Engineer: The target is a sensory transduction regulator from Bacteroidota, possibly just one domain of it: MKASISILVVLFSSFFAQAQMTNELLEEILTREVDSIEGYSGRWQMKLKELPMIVLTDETNDRMRIIAPIIEASRLDEDLLLDCMTANFHSALDVKYAISDGILWSVYIHPLSPLNEEQVKSAIEQVFLAAATFGTSFSSTPLLFGGGDQSQQNVPAKKDSLIFKKT

The starting design is a 66-residue minibinder: SYNFLNMTKEELRQFLKDRGVTVEFKNGRMIIHLDEDKMTEEQKEKLSEHVMSTILQVAYLIKQQE

The two are predicted to dock like this:
């Protein structure tokens, strides 16, 4: 009885041991994966193939963000907005096109502590590719993703005249 | 080459101004002014050293210090 219980406790403890992502480990990964990096714990600027990116963490709220600026939001027409929204469901995968502060961004957001190295590497690549393919494939992956059906107007566009009222 | 995170808001605005760019914030929105017809040749040369995404990054960092 006692020997069996002790063995189970040791094995159970070993089974649940996991490394948690920290700002220190994250910085080590970012430094290896990008062309240049500067900053301080929880706030980095980096560059990958000429694309600037920012990485932010919030240890209190357990958040990590990778953001890359794409274009001034006022330059988005309706077709580009629809393409971004369509891509957010399909080809952008784990990242999204989003507007904040008058800028369209490629954005990855995740809890910090459960991230592993492979997820961080994938996030950097996805943010980069979604930004780099804006205006073309709108894709966070180098592989061809699905049919890429951008829009099927199954619903009649009876409100087009109201849209032309200029806002 | 530039460490924008160590620059003050004033330094970031000067970086943009040296490149013919100004930024203003209205109603929680950011407006970037860039008029090539009004830029000096030096400003055009300096601006051409960057992709537009870098200019957007600098504008964002100015906003975060506002």
């Amino acid at each position: 009885m006692k020997a069996s219980i002790s063995i189970l406790v040791v094995l159970f403890s070993s089974f649940f041991a996991q490394a948690q992502m920290t700002n220190e480990l994250l910085e080590e990964i970012l430094t290896r994966e990008v062309d240049s990096i500067e900053g301080y714990s929880g706030r980095w600027q980096m560059k990958l193939k000429e694309l600037p990116m920012i990485v932010l963490t919030d240890e209190t709220n357990d958040r990590m963000r990778i953001i890359a600026p794409i274009i001034e939001a006022s330059r988005l027409d309706e077709d580009l907005l629809l393409d971004c929204m369509t891509a957010n469901f399909h080809s952008a995968l784990d990242v999204k096109y989003a507007i904040s502060d008058g800028i369209l961004w490629s954005v990855y957001i995740h809890p910090l502590s459960p991230l592993n190295e492979e997820q961080v590497k994938s996030a950097i690549e996805q943010v980069f590719l979604a930004a780099a393919t804006f205006g073309t494939s709108f894709s966070s992956t180098p592989l061809l993703f699905g049919g890429g059906d951008q829009s099927q107007q199954n619903v009649p566009a009876k409100k087009d005249s109201l849209i032309f009222k200029k806002t | 080459s530039y460490n924008f995170l160590n620059m003050t808001k004033e330094e970031l605005r000067q970086f943009l101004k040296d490149r013919g760019v100004t930024v203003e914030f209205k109603n929680g929105r950011m407006i970037i002014h860039l008029d090539e017809d009004k830029m000096t040749e030096e400003q055009k040369e300096k601006l051409s050293e960057h992709v537009m995404s870098t200019i957007l990054q600098v504008a964002y960092l100015i906003k975060q210090q506002e």

Where do the two meet?

Analyst: Mostly along the target's strands. The binder's opening loop, Tyr2 to Leu5, lies against target Glu38, Arg43, Trp44 and Gln45. Its second strand reaches target Glu72 and Ile103, and its third helix covers a hydrophobic patch that includes target Pro52, Ile54, Pro69 and Trp105. Every structure and binding effect we discuss is predicted by computation, not measured.

Engineer: What happens with threonine in place of Asn3 and tyrosine in place of Leu5 on the binder?

Analyst: The design ranks far worse than the start, which remains the incumbent, our best so far. Asn3 hydrogen-bonds to target Glu38, while Leu5 rests against target Arg43, Trp44 and Gln45. The mutant has no reliable pose, so neither mutation can be singled out.

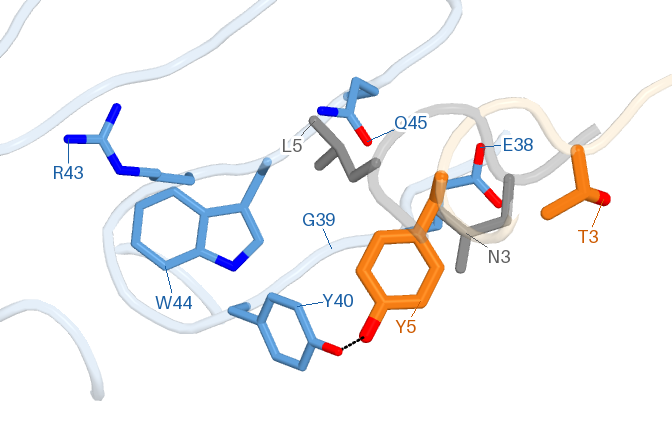
Tyrosine in place of Leu5 and threonine in place of Asn3, with old side chains gray, new ones orange, and target residues including Glu38 and Trp44 blue. Only one of the repeated predictions is pictured each time, with dashes for its possible hydrogen bonds; the text goes by what most predictions agree on, which may be fewer bonds.

Engineer: And valine in place of Ile32, with leucine in place of Ser53?

Analyst: That is a predicted loss. Ile32 makes a backbone hydrogen bond to target Glu72, and Ser53 bonds to the backbone of target Pro69. Leucine lacks serine's hydroxyl and needs more room, which may matter, but the new pose is too uncertain to tell.

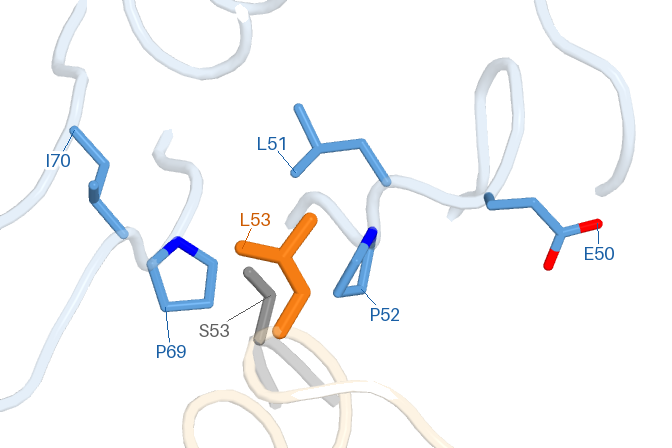
Leucine in place of Ser53, overlaid on the earlier pose near target Pro52 and Pro69.

Engineer: What about alanine in place of Met30?

Analyst: It ranks better and becomes the incumbent. Alanine keeps methionine's contact with target Ile103 and adds a backbone-to-backbone hydrogen bond with target Asp101, while binder Arg29 now meets target Gly102. The smaller side chain probably lets the strand settle against that target loop.

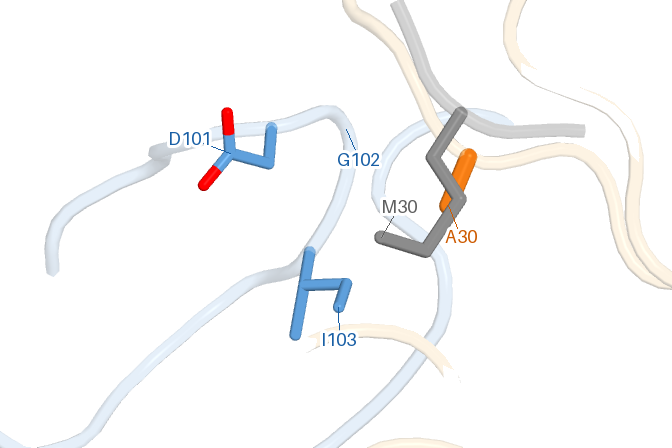
Alanine in place of Met30, beside target Asp101, Gly102 and Ile103.

Engineer: Tyrosine in place of Asn3, together with arginine in place of Phe4?

Analyst: Predicted affinity falls sharply. In the incumbent, Asn3 engages target Glu38, and Phe4 lies against target Gln45 with a backbone hydrogen bond. No dependable pose emerges to show what replaces those contacts.

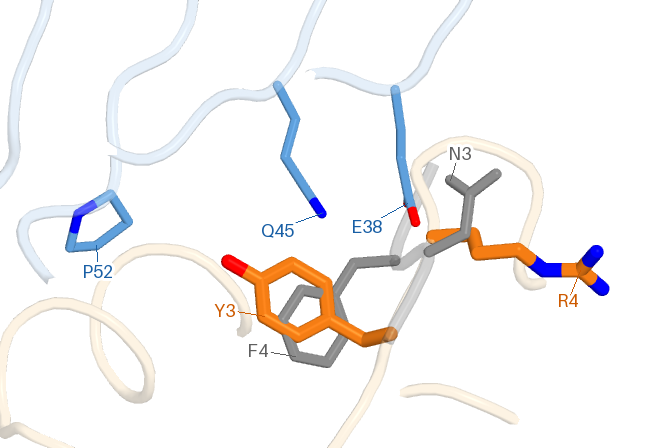
Tyrosine in place of Asn3 and arginine in place of Phe4, with target Glu38, Gln45 and Pro52.

Engineer: How do asparagine in place of Arg29 and tyrosine in place of Leu56 fare?

Analyst: They give a predicted gain, and both carry forward. Arg29 rests on target Gly102; asparagine also bonds to that residue's backbone and touches target Asp101. Tyrosine keeps leucine's contacts with target Pro69, Ile71 and Ile103 and adds Ile70 and Glu72, as a broad ring plausibly would. Binder Lys63 also gains a salt bridge to target Asp101. Either mutation could be responsible.

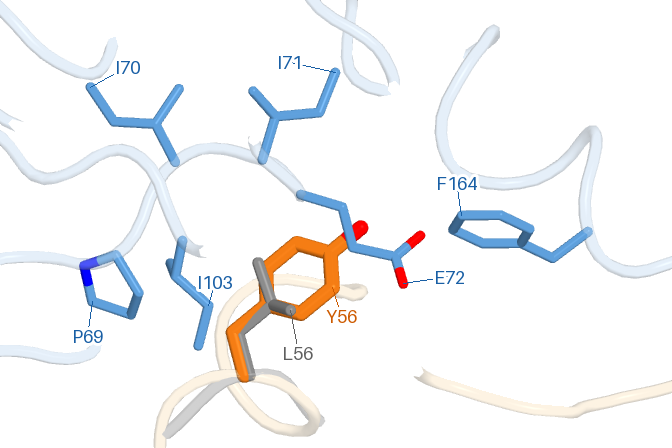
Tyrosine in place of Leu56, with target Pro69 to Glu72 and Ile103.

Engineer: Methionine in place of Gln57 and isoleucine in place of Leu61?

Analyst: This design outperforms the incumbent in silico and replaces it. Gln57 contacts target Ile54, whereas methionine reaches Pro52 as well. Leu61 only grazes target Arg43 and Ile54, but isoleucine sits against Ile54. Together they seem to cover the hydrophobic patch better, although binder Ala30 loses touch with target Ile103.

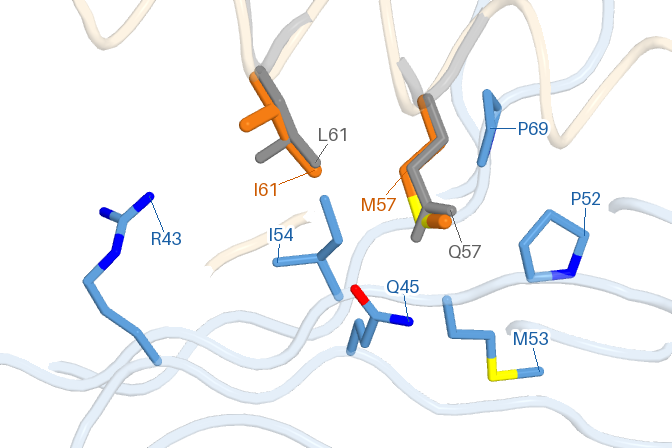
Methionine in place of Gln57 and isoleucine in place of Leu61, near target Pro52 and Ile54.

Engineer: Suppose we have arginine in place of Asn29 and methionine in place of Ala30.

Analyst: Restoring those starting residues is expected to hurt. Methionine keeps the backbone bond to target Asp101 and contacts Asp101 and Ile103, but arginine only brushes the target loop, losing the bond to Gly102. Binder Ile32 also loses its bond to target Glu72. The added packing apparently cannot compensate.

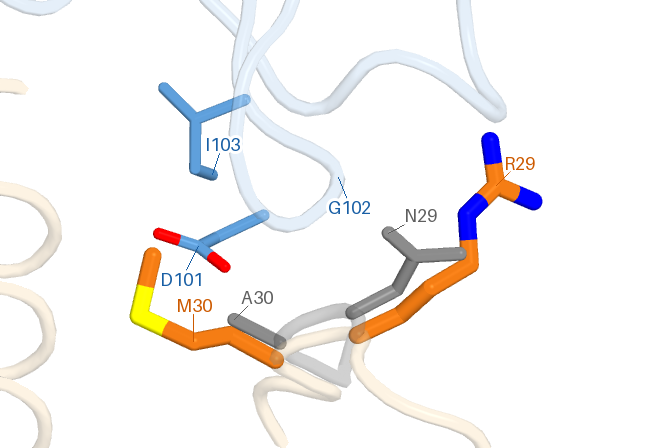
Methionine in place of Ala30 and arginine in place of Asn29, beside target Asp101 to Ile103.

Engineer: What of phenylalanine in place of Leu5, with glutamine in place of Met57?

Analyst: It ranks about the same, so the incumbent stays. Phenylalanine extends leucine's packing to target Tyr40 and Ile54 but loses the backbone bond to Gln45. Glutamine keeps methionine's contacts and bonds to the backbone of target Met53. Other contacts come and go, and the changes may cancel.

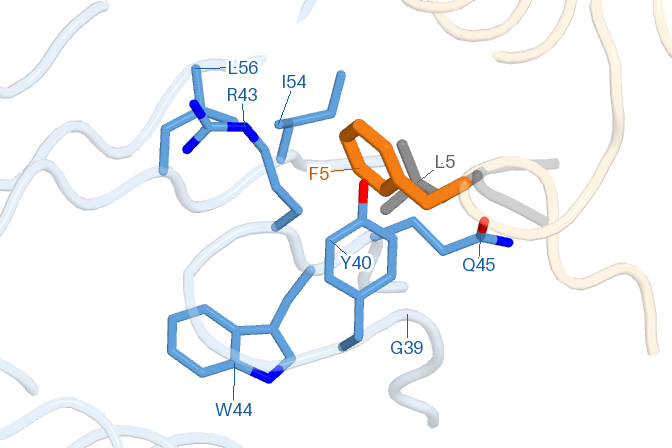
Phenylalanine in place of Leu5, among target Tyr40, Arg43, Trp44, Gln45 and Ile54.

Engineer: Valine in place of Leu5 and proline in place of Lys63?

Analyst: That brings a large predicted loss, with no trustworthy pose. Valine may be too short to match leucine's fit against target Arg43 to Gln45. Proline cannot make lysine's salt bridge to target Asp101 and tends to disrupt helices. Either could contribute.

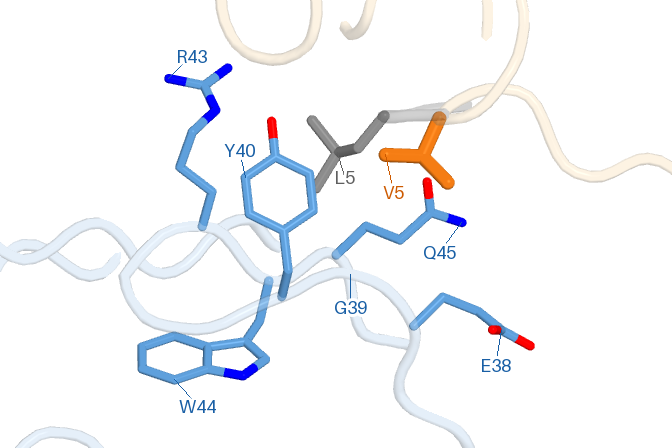
Valine in place of Leu5, overlaid on the earlier pose near target Arg43, Trp44 and Gln45.

Engineer: How about aspartate in place of Met52 and leucine in place of Tyr56?

Analyst: The pair underperforms in silico. Neither residue at binder position 52 holds a steady target contact, while leucine gives up tyrosine's contacts with target Ile70 and Glu72. That suggests the ring's coverage matters, though the new charge may have its own cost.

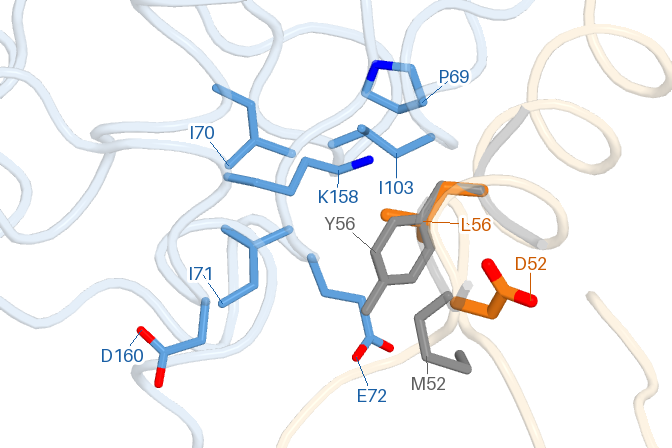
Leucine in place of Tyr56 and aspartate in place of Met52, with target Pro69 to Glu72, Lys158 and Asp160.

Engineer: Tyrosine in place of Leu5, this time with tryptophan in place of Val51?

Analyst: It ranks worse. Tyrosine reaches target Tyr40 and Ile54 but loses leucine's backbone bond to Gln45. Valine skims target Glu50 and Pro52, whereas tryptophan finds no lasting partner. The binder shifts, gaining some contacts but losing the bond from its Ile32 to target Glu72, so added bulk may displace useful backbone bonds.

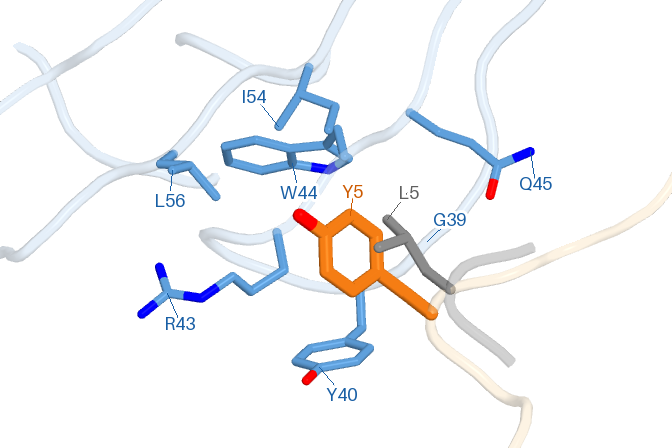
Tyrosine in place of Leu5, with target Tyr40, Trp44, Gln45 and Ile54.

Engineer: And valine in place of Ile32, with lysine in place of Met52?

Analyst: Predicted affinity falls steeply. Valine preserves isoleucine's contacts with target Glu72. Lysine, however, brings a positive charge near target Arg75, where methionine has no steady contact. The pose moves, and binder Lys63 loses its salt bridge. Repulsion is a plausible cause, though it is not isolated here.

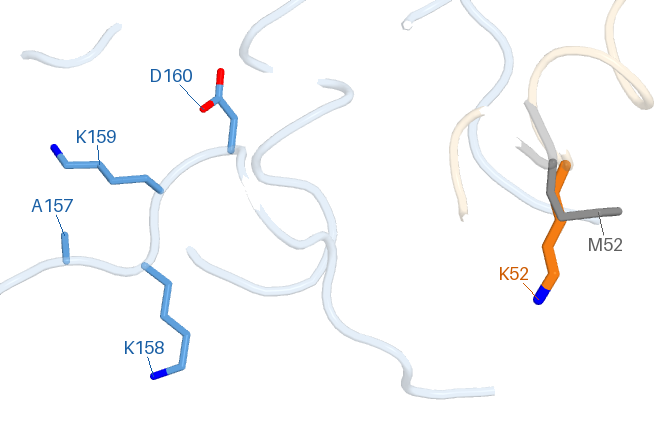
Lysine in place of Met52, with target Ala157, Lys158, Lys159 and Asp160.

Engineer: What do tyrosine in place of Asn3 and aspartate in place of Ser48 do?

Analyst: They leave predicted affinity about level, and neither is kept. Tyrosine widens asparagine's contact with target Glu38 to include Gly39 and Gln45. Aspartate grazes target Phe164, whereas serine has no steady partner. The pose shifts and adds contacts without evident benefit.

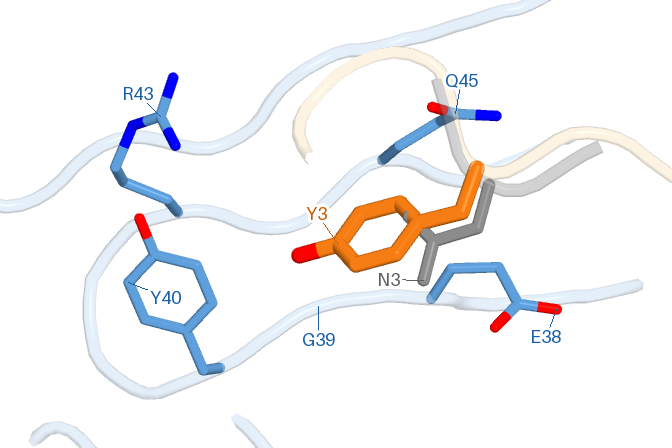
Tyrosine in place of Asn3, near target Glu38, Gly39 and Gln45.

Engineer: Valine in place of Gly28 and methionine in place of Leu47?

Analyst: These are expected to hurt badly. Glycine hardly meets target Asp101, and valine gains a backbone bond with target Gly102, but the binder moves and its Asn29 loses its hold on both residues. Binder position 47 has no steady target contact either way. The binder's loop may need glycine's flexibility, or methionine may disturb the fold.

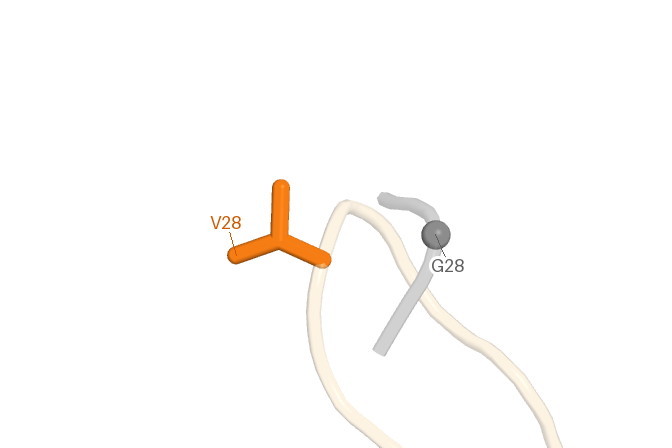
Valine in place of Gly28, with the old binder overlaid on the new pose and no target residue close enough to draw.

Engineer: What about asparagine in place of Ile31?

Analyst: The ranking is essentially unchanged, and the incumbent stands. Both side chains make only glancing contact with target Glu72, which probably explains the tolerance for a polar replacement.

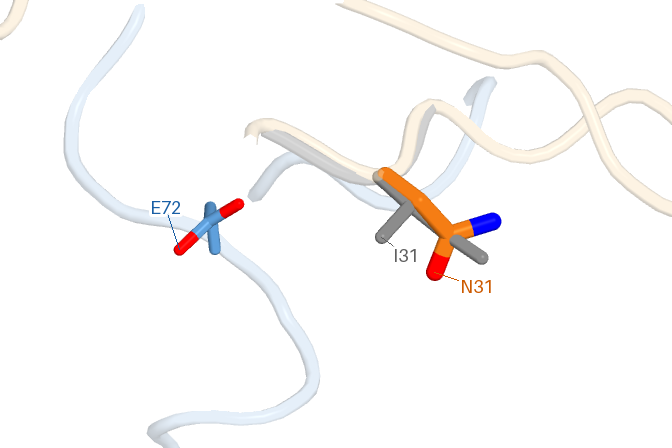
Asparagine in place of Ile31, beside target Glu72.

Engineer: Serine in place of Tyr2 and histidine in place of Asn3?

Analyst: The result is a predicted loss. Serine retains the backbone bond to target Gln45, and histidine adds a hydrogen bond to target Glu38, which the incumbent's asparagine only touches. Those contacts do not explain the loss, though elsewhere the salt bridge from binder Lys63 to target Asp101 disappears.

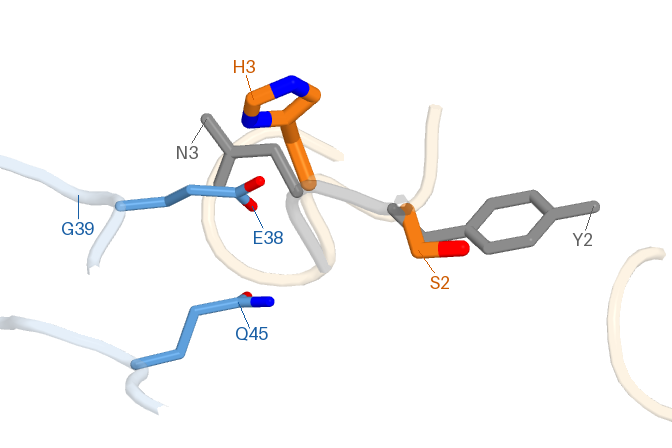
Histidine in place of Asn3 and serine in place of Tyr2, with target Glu38, Gly39 and Gln45.

Engineer: How does leucine in place of Asn29 compare?

Analyst: It underperforms in silico by a wide margin. Leucine is similar in size and still touches target Asp101 and Gly102, but its side chain cannot hydrogen-bond to the Gly102 backbone. Binder Lys63 loses its salt bridge too. As the only mutation, it suggests that asparagine's amide organizes this polar corner.

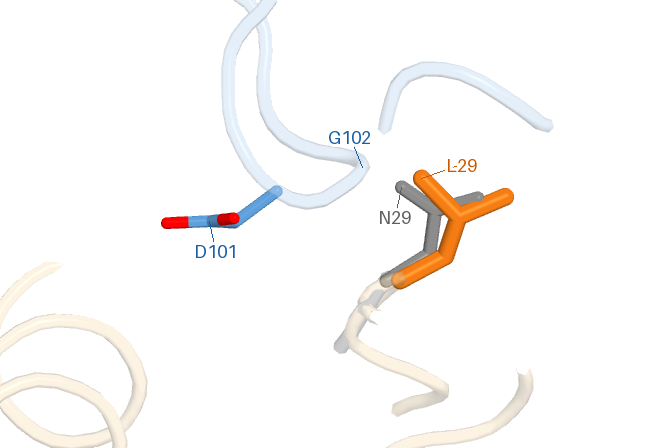
Leucine in place of Asn29, beside target Asp101 and Gly102.

Engineer: And asparagine in place of Leu5, with tyrosine in place of Met57?

Analyst: That design ranks far worse and cannot be placed reliably on the target. Asparagine may weaken leucine's packing around target Trp44, and a rigid ring may fit target Pro52 and Ile54 less well than flexible methionine. Both are conjectures.

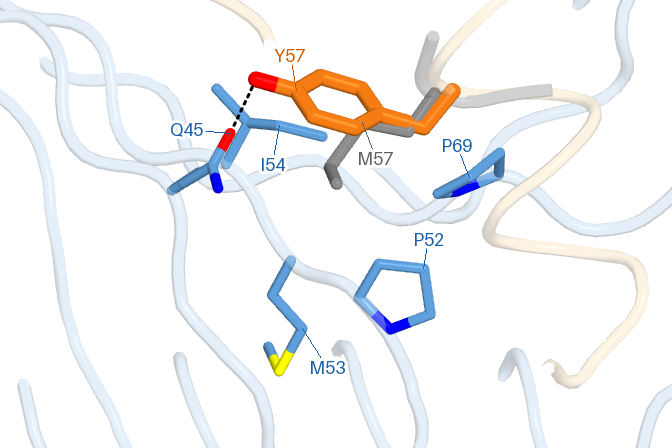
Tyrosine in place of Met57, near target Pro52, Met53 and Ile54.

Engineer: Which design is best overall?

Analyst: The one carrying Asn29, Ala30, Tyr56, Met57 and Ile61. It ranks far better than the start, and its interface is predicted with confidence: SYNFLNMTKEELRQFLKDRGVTVEFKNGNAIIHLDEDKMTEEQKEKLSEHVMSTIYMVAYIIKQQE

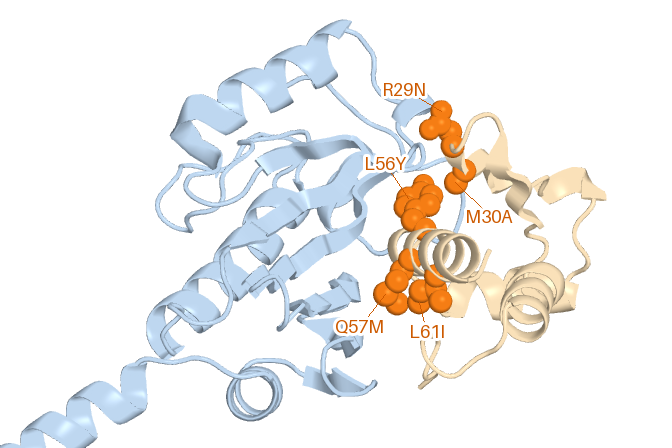
The whole final complex, with the target pale blue, the binder pale orange and side chains that differ from the start as orange spheres.

Engineer: So what does this target want from a binder?

Analyst: The predictions favor a helix that covers the hydrophobic patch. That means an aromatic ring at binder position 56 over target Pro69 to Glu72, and binder Met57, Tyr60 and Ile61 around target Ile54, although glutamine at 57 holds level when paired with phenylalanine at 5. Nearby, the binder's small Ser53 bonds to the backbone of target Pro69.

At the target's Asp101 and Gly102 loop, they favor polar partners at close range: an amide at binder position 29, a small residue at 30 and Lys63 for the salt bridge. Backbone bonds from binder Ile32 to target Glu72 and from the opening loop to target Gln45 complete the interface, with leucine or perhaps phenylalanine at binder position 5.

The clearest thing to avoid is trading the binder's Asn29 for leucine. Paired mutations also caution against lysine or aspartate at binder position 52, leucine at 53, valine at 28, proline at 63 and smaller or more polar residues at 5. Extra contacts bring no predicted gain in the designs that give up the existing hydrogen bonds or salt bridge for them.